# Side-chain edits in a minibinder against a DeoR-family regulator

The target is a DeoR-family transcriptional regulator from Enterobacterales: MLPEERQSFIYSYLYQHAYVTFSALAQLLNVSHMTIRRDIQMLEKDGKVTIISGGAKLNEALKQELPWQEKAQLHHQTKRNIARVAETLVESGQVIYLDAGTTTYEIARSIGDQLKKVTIVTNDFTIGDYLMERQHITFFHTGGQVDRRNRSCIGNSAAAFIRGLNLDIAFISTSSWDIEHGLSTPDEGKALVKQAALASSRRNVLVSDSSKYGKYGMFHICPLQAFDDIIHDDLLPEELQEKIKQLAINLHVVKS

The starting design is a 63-residue minibinder: MTDEELQERFRRLLRDFRRIIQRQRDEGGEPSEAQRREAGAYAVAIMDLFLQNPERVKPVLSE

Predicted complex (target, then binder):
Amino acid sequence: MLPEERQSFIYSYLYQHAYVTFSALAQLLNVSHMTIRRDIQMLEKDGKVTIISGGAKLNEALKQELPWQEKAQLHHQTKRNIARVAETLVESGQVIYLDAGTTTYEIARSIGDQLKKVTIVTNDFTIGDYLMERQHITFFHTGGQVDRRNRSCIGNSAAAFIRGLNLDIAFISTSSWDIEHGLSTPDEGKALVKQAALASSRRNVLVSDSSKYGKYGMFHICPLQAFDDIIHDDLLPEELQEKIKQLAINLHVVKS
Amino acid sequence: MTDEELQERFRRLLRDFRRIIQRQRDEGGEPSEAQRREAGAYAVAIMDLFLQNPERVKPVLSE
Repeated sequence: MLPEERQSFIYSYLYQHAYVTFSALAQLLNVSHMTIRRDIQMLEKDGKVTIISGGAKLNEALKQELPWQEKAQLHHQTKRNIARVAETLVESGQVIYLDAGTTTYEIARSIGDQLKKVTIVTNDFTIGDYLMERQHITFFHTGGQVDRRNRSCIGNSAAAFIRGLNLDIAFISTSSWDIEHGLSTPDEGKALVKQAALASSRRNVLVSDSSKYGKYGMFHICPLQAFDDIIHDDLLPEELQEKIKQLAINLHVVKS
Repeated sequence: MTDEELQERFRRLLRDFRRIIQRQRDEGGEPSEAQRREAGAYAVAIMDLFLQNPERVKPVLSE
């Protein structure tokens, strides 16, 4: 691969995935770590990326989240693998919250394919539509102000409904998280709903693919320590995985 | 999937990514948001296929 082609690949990958390790790039692009470091330094000079320990990340604050339909087309197999692990945490008789998102949609599908009798609470219209056809599952929709872009309900009404509940497990999705900022979002109404679910649940589980790491939004949701478990793919750098383990969080790594 | 099928899929992804990047260069200027998303989707698919099957698709990188 020519240097210009490698640099285009690295930037294009980071545009969708947020960060990447030098090791992963060196293996794929069949060059030395030093060559990858030089390529990334060129991109850093252009202000497009930042070098971090063992890799690089995209230089952008998240100002707007992708629409639900676009998110659904990204990392589909990884989301299915996350969902399979998430489903193993669920037992018959439990009340579970499925936060709005395409990853949690795959969790709903995994649960729906099982014979477990559960109660599901969700603010997601796509999850609700799927569950309409699943008679063994009792479900509630939060209602509230509609966010058409994410096909969900947000804001005070949705949050108030959730605060009235006793949840056994909450599966929370996010478009942005990192160790320093925890979870955050550019949307205040989404922050309110996620905070209500976290406060109402006995076990909090973050479900995210590695493409969401290294971004932050204006509205703080919670520190990472608010989660009992994180389920993510194996494209998160090992040194970041070790930092998460030091926070006494149960880390579940799936094949991407 | 056989090694041949997997390698052909990986080969097609690489070819299509190169075409997309070349088209952006031929047009000049900064690529649009849509063009960046298009190239990004291919870059992610290439990396995903490689990381799931590194030894099986590695020979394609030497072609």

The binder's two helices lie against the target's N-terminal region, where F9, Y13, Y15 and L28 offer aromatic and aliphatic surface beside the acidic E4 and E5. All structures and outcomes are computed, with no experimental support. Each trial edits the binder and compares it with the reference, the best design so far, initially the starting one.

Trial 1. F17I replaces a first-helix ring that rests on target F9 and S12. The edit is predicted to lower affinity sharply. No reliable pose emerges, so the cause is uncertain, but a shorter, β-branched side chain may fail to fill the ring's space.

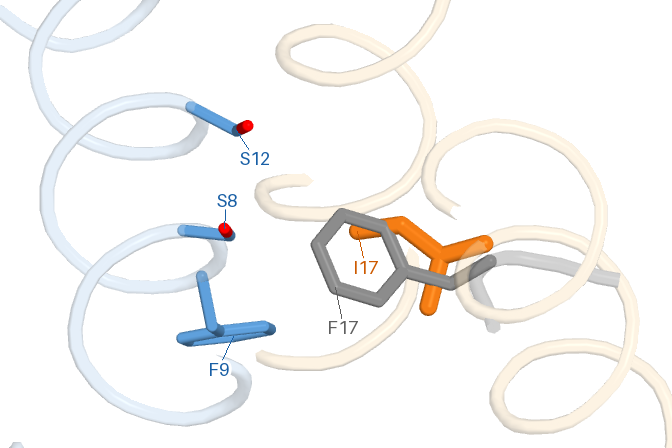
F17I overlaid on the earlier pose near target S8, F9 and S12, with the old side chain gray, the new one orange and target residues blue. These views use one predicted model apiece and draw its polar contacts as dashes; a bond that most other predictions lack is treated as absent in the text.

Trial 2. A43G removes a second-helix methyl group nestled against target F9, S12 and Y13. The variant's affinity is estimated to be lower than the reference's. Glycine only grazes target F9 and Y13, and binder F10 leaves target L28, although binder R25 gains hydrogen bonds to target E4 and S8. The methyl probably fills a small hollow and steadies the helix.

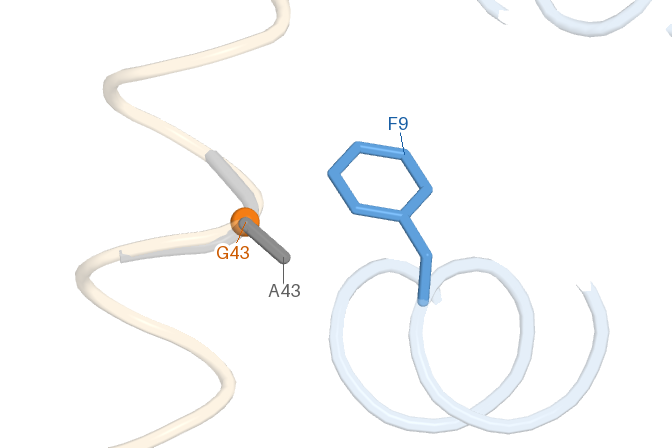
A43G beside target F9.

Trial 3. F17I/V44L pairs the loss of the ring on target F9 and S12 with a change to the valine contacting target Y13, Q16 and H75. Binding is expected to decrease greatly. Again no dependable pose is found. F17I does this alone, so little can be learned about V44L.

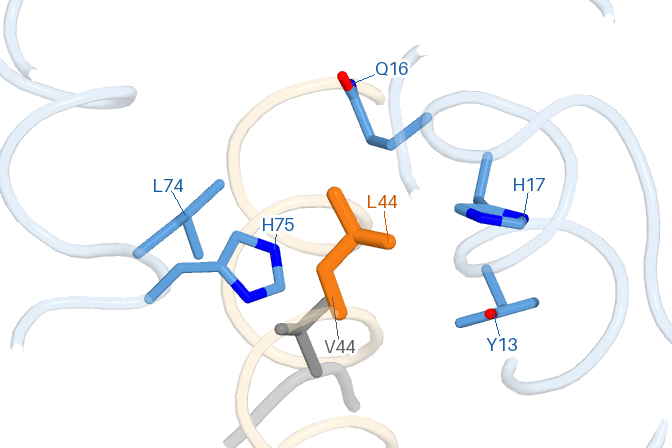
V44L with target Y13, Q16, H17, L74 and H75.

Trial 4. R37L/A39G alters two second-helix residues: R37 hydrogen-bonds to target Q16 through backbone and forms a salt bridge with target E70, while A39 brushes target S12. The pair is predicted to underperform the reference. L37 lies against target Y15, Q64 and L66, G39 still brushes target S12, and binder F10 loses target L28. Either the missing polar contacts or glycine's flexibility could be responsible.

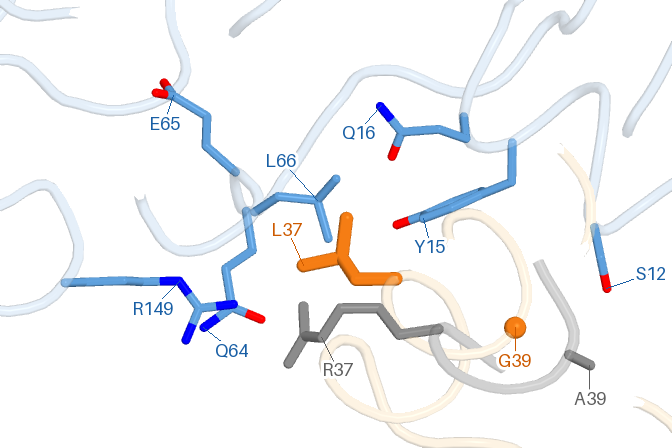
R37L/A39G with target S12, Y15, Q16, Q64, E65, L66 and R149.

Trial 5. I21P/R36L changes a first-helix isoleucine on target S8 and a second-helix arginine on target Y15. The variant is modelled to bind about as tightly as the reference, which is retained. L36 covers both target Y11 and Y15, but P21 scarcely reaches target S8, and binder contacts with target E70 and H75 disappear. Better packing at 36 may be offset by a helix-disrupting proline.

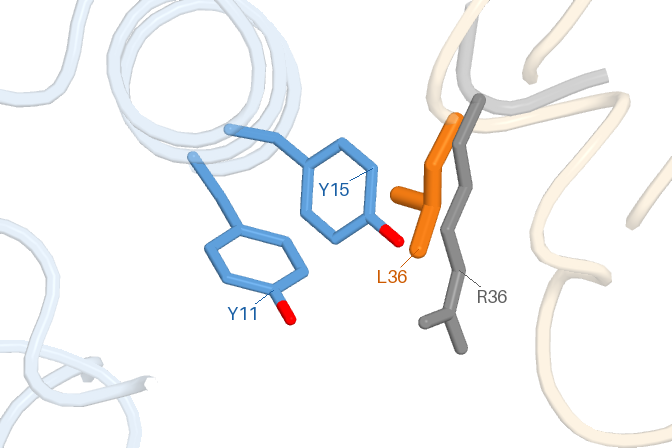
R36L beside target Y11 and Y15.

Trial 6. F10S replaces a first-helix ring lying on target L28. This edit lowers predicted affinity. Serine makes no lasting contact, and the binder also loses touch with target E70, H75 and L235. The ring may help position the binder as well as cover the leucine.

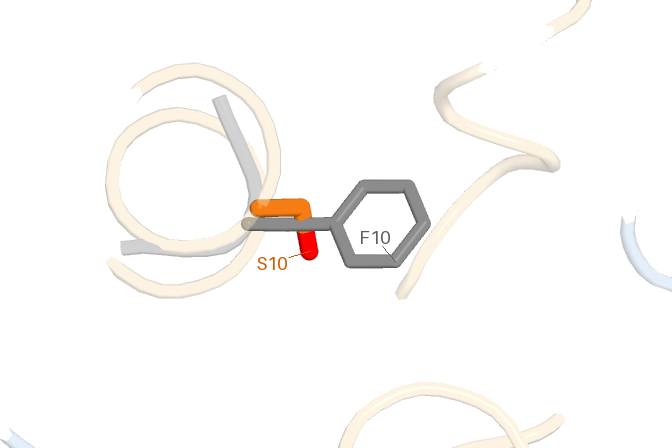
F10S, with no target residue near enough to be drawn.

Trial 7. A39T/D48M edits second-helix residues that lightly touch target S12 and H75, respectively. Estimated affinity falls below that of the reference. T39 hydrogen-bonds to target S12, M48 finds no stable partner, and the binder shifts, losing target E70, H75 and L235. Target K48 gains a salt bridge with binder E30 but also sits near the like-charged binder R36. The new polar contacts apparently do not repay these costs.

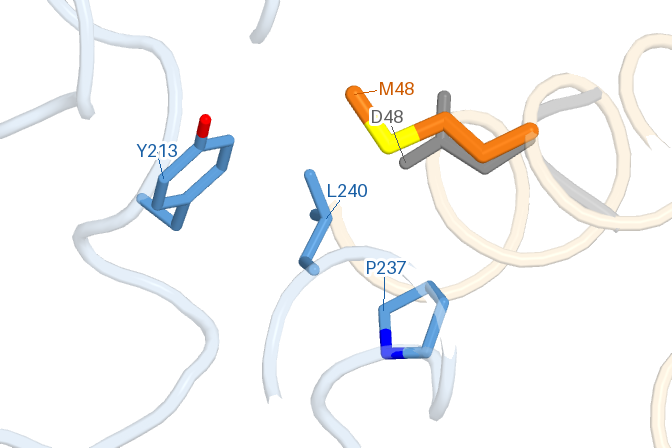
D48M with target Y213, P237 and L240.

Trial 8. R36L alone replaces the arginine on target Y15. Binding is expected to increase, and this variant becomes the reference. Leucine spans target Y11 and Y15, binder R37 settles on target Y15, and binder E30 pairs with target K48, while binder F17 loses target S12. A nonpolar side chain likely suits the two tyrosine rings, and removing a positive charge near target K48 may also help. The result suggests that I21P cancels this benefit in trial 5.

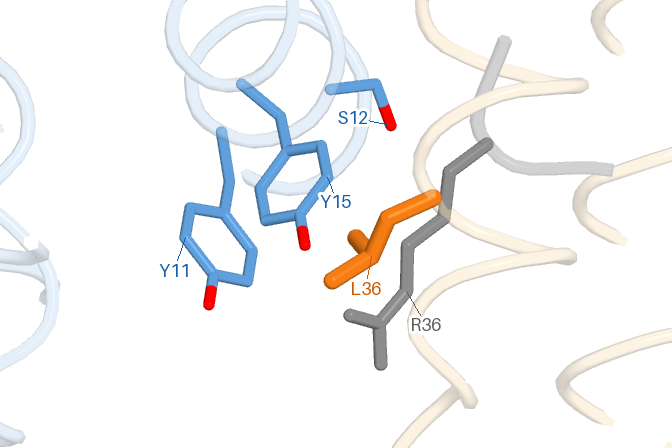
R36L with target Y11, S12 and Y15.

Trial 9. L36A/L61V shortens the leucine on target Y11 and Y15 and a C-terminal loop leucine on target L28. The pair is predicted to outperform the reference and replaces it. A36 keeps only target Y15, and V61 just reaches target M1. In a shifted pose, binder P59 moves onto target L28, and binder F17 and R18 regain packing on target S12 and E5, while binder R37 loses target Y15 and Q16. The rearrangement may explain the gain, but neither edit is isolated.

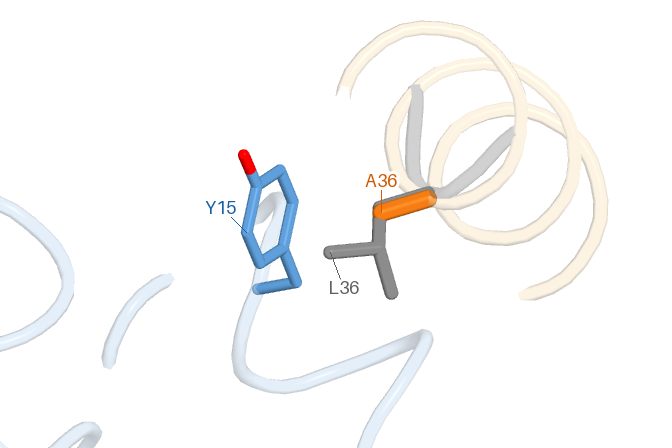
L36A beside target Y15.

Trial 10. R25F/M47Y changes a first-helix arginine now only skimming target E4 and a second-helix methionine set among target Y13, A24, L25 and L28. The variant is modelled to bind far less tightly than the reference. F25 rests on target E4, and Y47 exchanges target L25 for V20. The contacts alone do not explain so large a drop. A rigid tyrosine may fit the pocket less well than flexible methionine, or phenylalanine may be ill suited to an acidic neighbor.

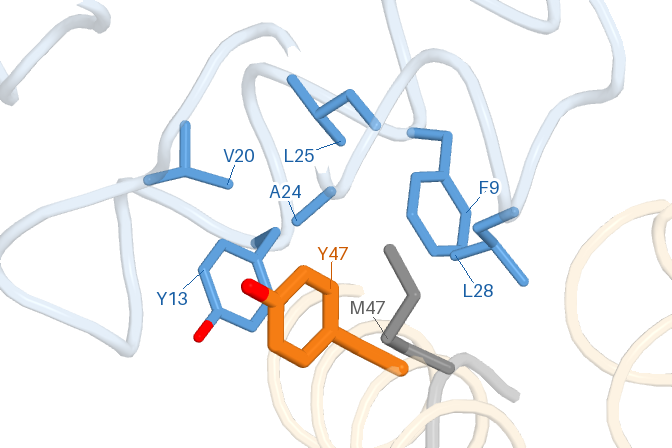
M47Y among target F9, Y13, V20, A24, L25 and L28.

Trial 11. P59V replaces the loop proline lying against target L28 and N30. The edit lowers predicted affinity substantially. Valine contacts target L28 and L29, and binder V61 settles on target M1. However, binder V60 loses its packing on target M1 and L28 and its backbone hydrogen bond to the latter. Proline probably holds the loop in the shape that seats V60.

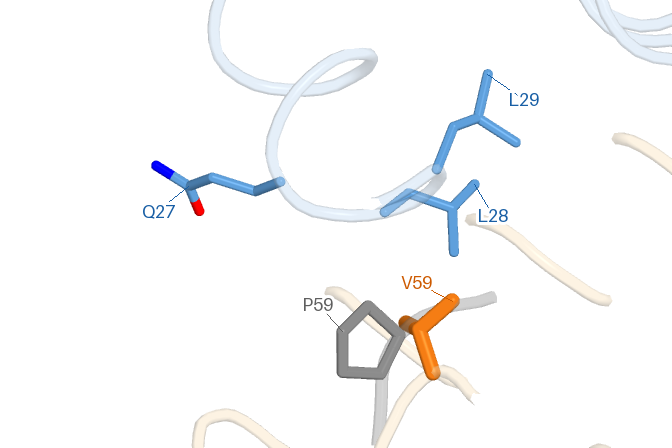
P59V with target Q27, L28 and L29.

Trial 12. F10L/S62T changes the ring on target L28 and a C-terminal serine grazing target M1. Affinity is estimated to be much lower than the reference's. L10 has no consistent contact, and T62 only brushes target N30. Binder P59 loses target L28, and binder V60 loses target M1 and L29. As with serine, a smaller residue at 10 fails to hold target L28, though S62T may share in loosening the loop.

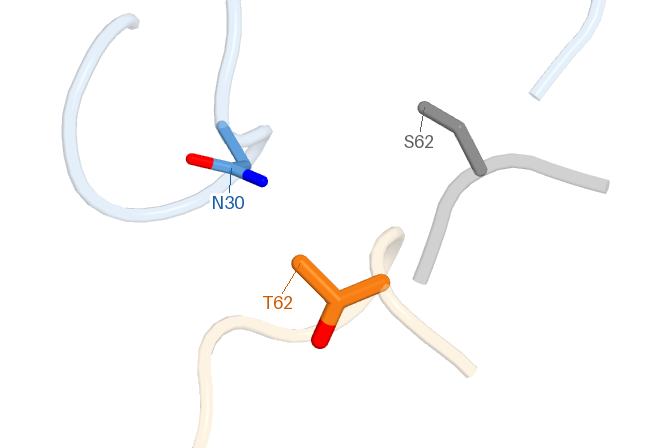
S62T beside target N30.

Trial 13. E33D/A36L edits a second-helix glutamate in slight contact with target Y15, L74 and H75, and the alanine on target Y15. Binding is expected to increase, making this the new reference. D33 packs against target Y15 and hydrogen-bonds to it, L36 again spans target Y11 and Y15, and binder R37 returns to target Y15. Binder F17 loses target S12. Engaging both the tyrosine's ring and its hydrogen-bonding capacity plausibly helps, although the edits' shares cannot be separated.

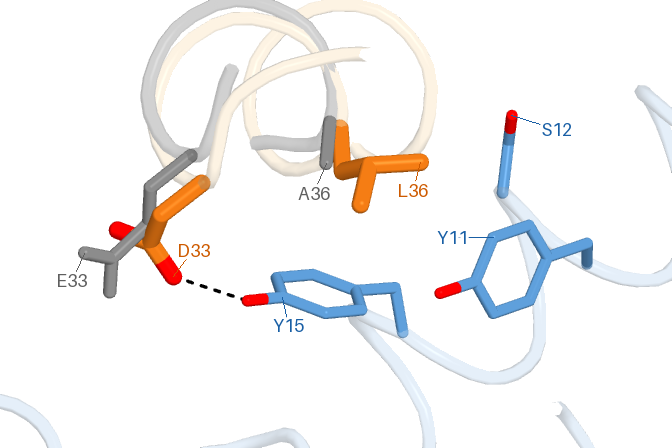
E33D/A36L with target Y11, S12 and Y15.

Trial 14. L14F/R37Q alters a first-helix leucine at the edge of target M1 and the arginine that lies on target Y15, near the like-charged target K63. The pair is predicted to underperform the reference. F14 packs against target M1 and F9, and Q37 against target Y15 and L66. Added packing and the removal of a possible repulsion both look favorable, so the contacts leave this result unexplained.

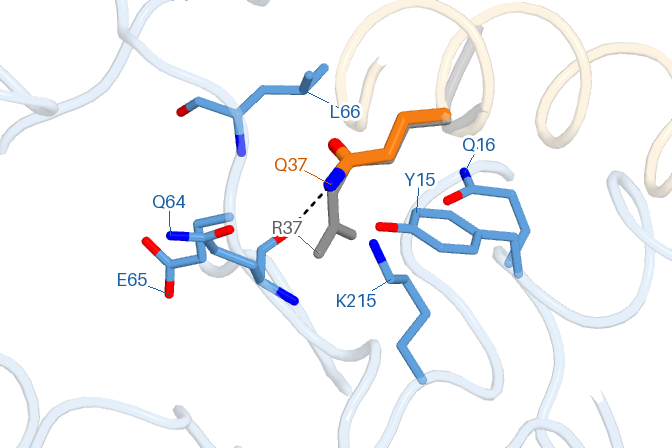
R37Q with target Y15, Q16, Q64, E65, L66 and K215.

Trial 15. L36Y/V60H replaces the leucine on target Y11 and Y15 and the loop valine that contacts target M1, L28 and L29 and hydrogen-bonds to L28 backbone to backbone. The variant is modelled to bind much less tightly than the reference. Y36 keeps both tyrosines and binder F17 regains target S12, but H60 makes no persistent contact and binder P59 loses target N30. Loss of the loop's anchor is the likelier cause, though untested alone.

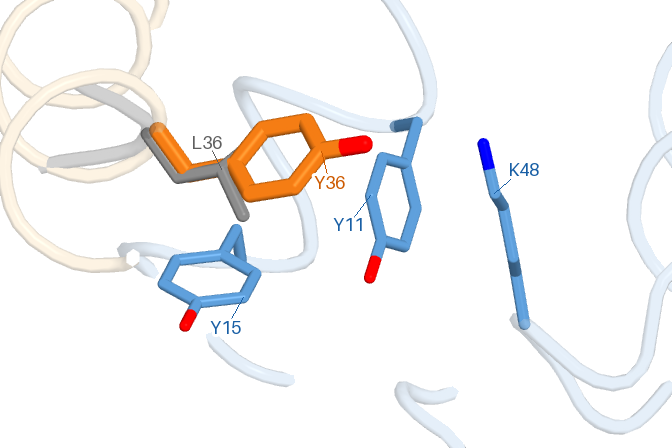
L36Y with target Y11, Y15 and K48.

Trial 16. R18A/V60L changes the first-helix arginine that packs on target E5 and forms a salt bridge with it, plus the valine on target M1, L28 and L29. Together they lower predicted affinity. Neither new residue holds a contact, although binder F17 recovers target S12. Since leucine loses the site just as histidine does, position 60 seems to need valine's compact shape beyond mere hydrophobicity.

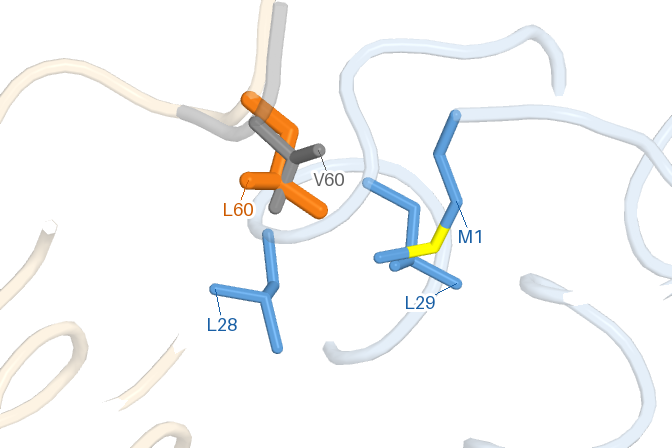
V60L with target M1, L28 and L29.

Trial 17. R18Q alone replaces the arginine paired with target E5. Affinity is estimated to be lower than that of the reference. Glutamine only skims target M1 and E5. Like alanine, it cannot form the salt bridge, suggesting that arginine's charge and reach matter here.

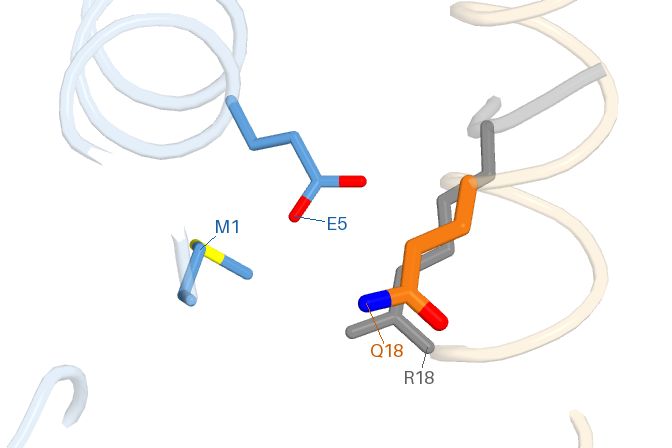
R18Q beside target M1 and E5.

The best design comes from trial 13 and carries E33D/R36L/L61V relative to the start. It is predicted to bind far better than the starting design, with a confidently modelled interface.

Its sequence is: MTDEELQERFRRLLRDFRRIIQRQRDEGGEPSDAQLREAGAYAVAIMDLFLQNPERVKPVVSE

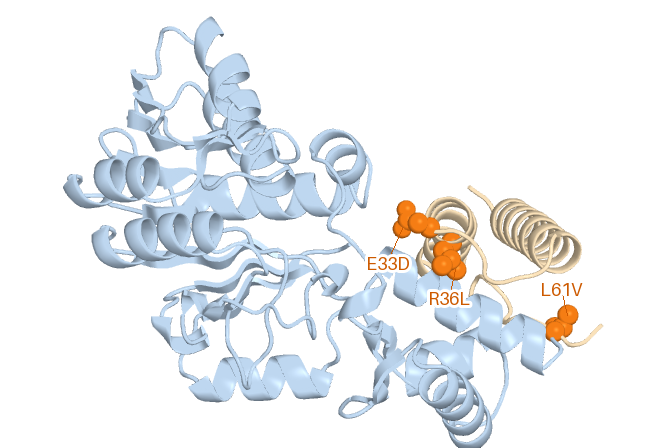
The final complex, with the target pale blue, the binder pale orange and side chains that differ from the start as orange spheres.

The predictions favor a closely fitted nonpolar core: binder F17 on target F9, F10 on target L28, and a small A43 against target F9, S12 and Y13. Binder M47 fills the neighboring pocket, though its replacement is tested only in a pair. Binder V44, I46 and F50 extend this surface, but their preferences remain undetermined.

Around the core, the predictions favor leucine over arginine at binder position 36, across target Y11 and Y15, with D33 hydrogen-bonding to that Y15. They also favor a positive R18 opposite target E5, and a loop in which rigid P59 and compact V60 hold target L28. They argue against smaller residues at binder positions 10 and 17, glycine at 43, proline at 21, a neutral residue at 18, loss of proline at 59 and, less directly, larger side chains at 60.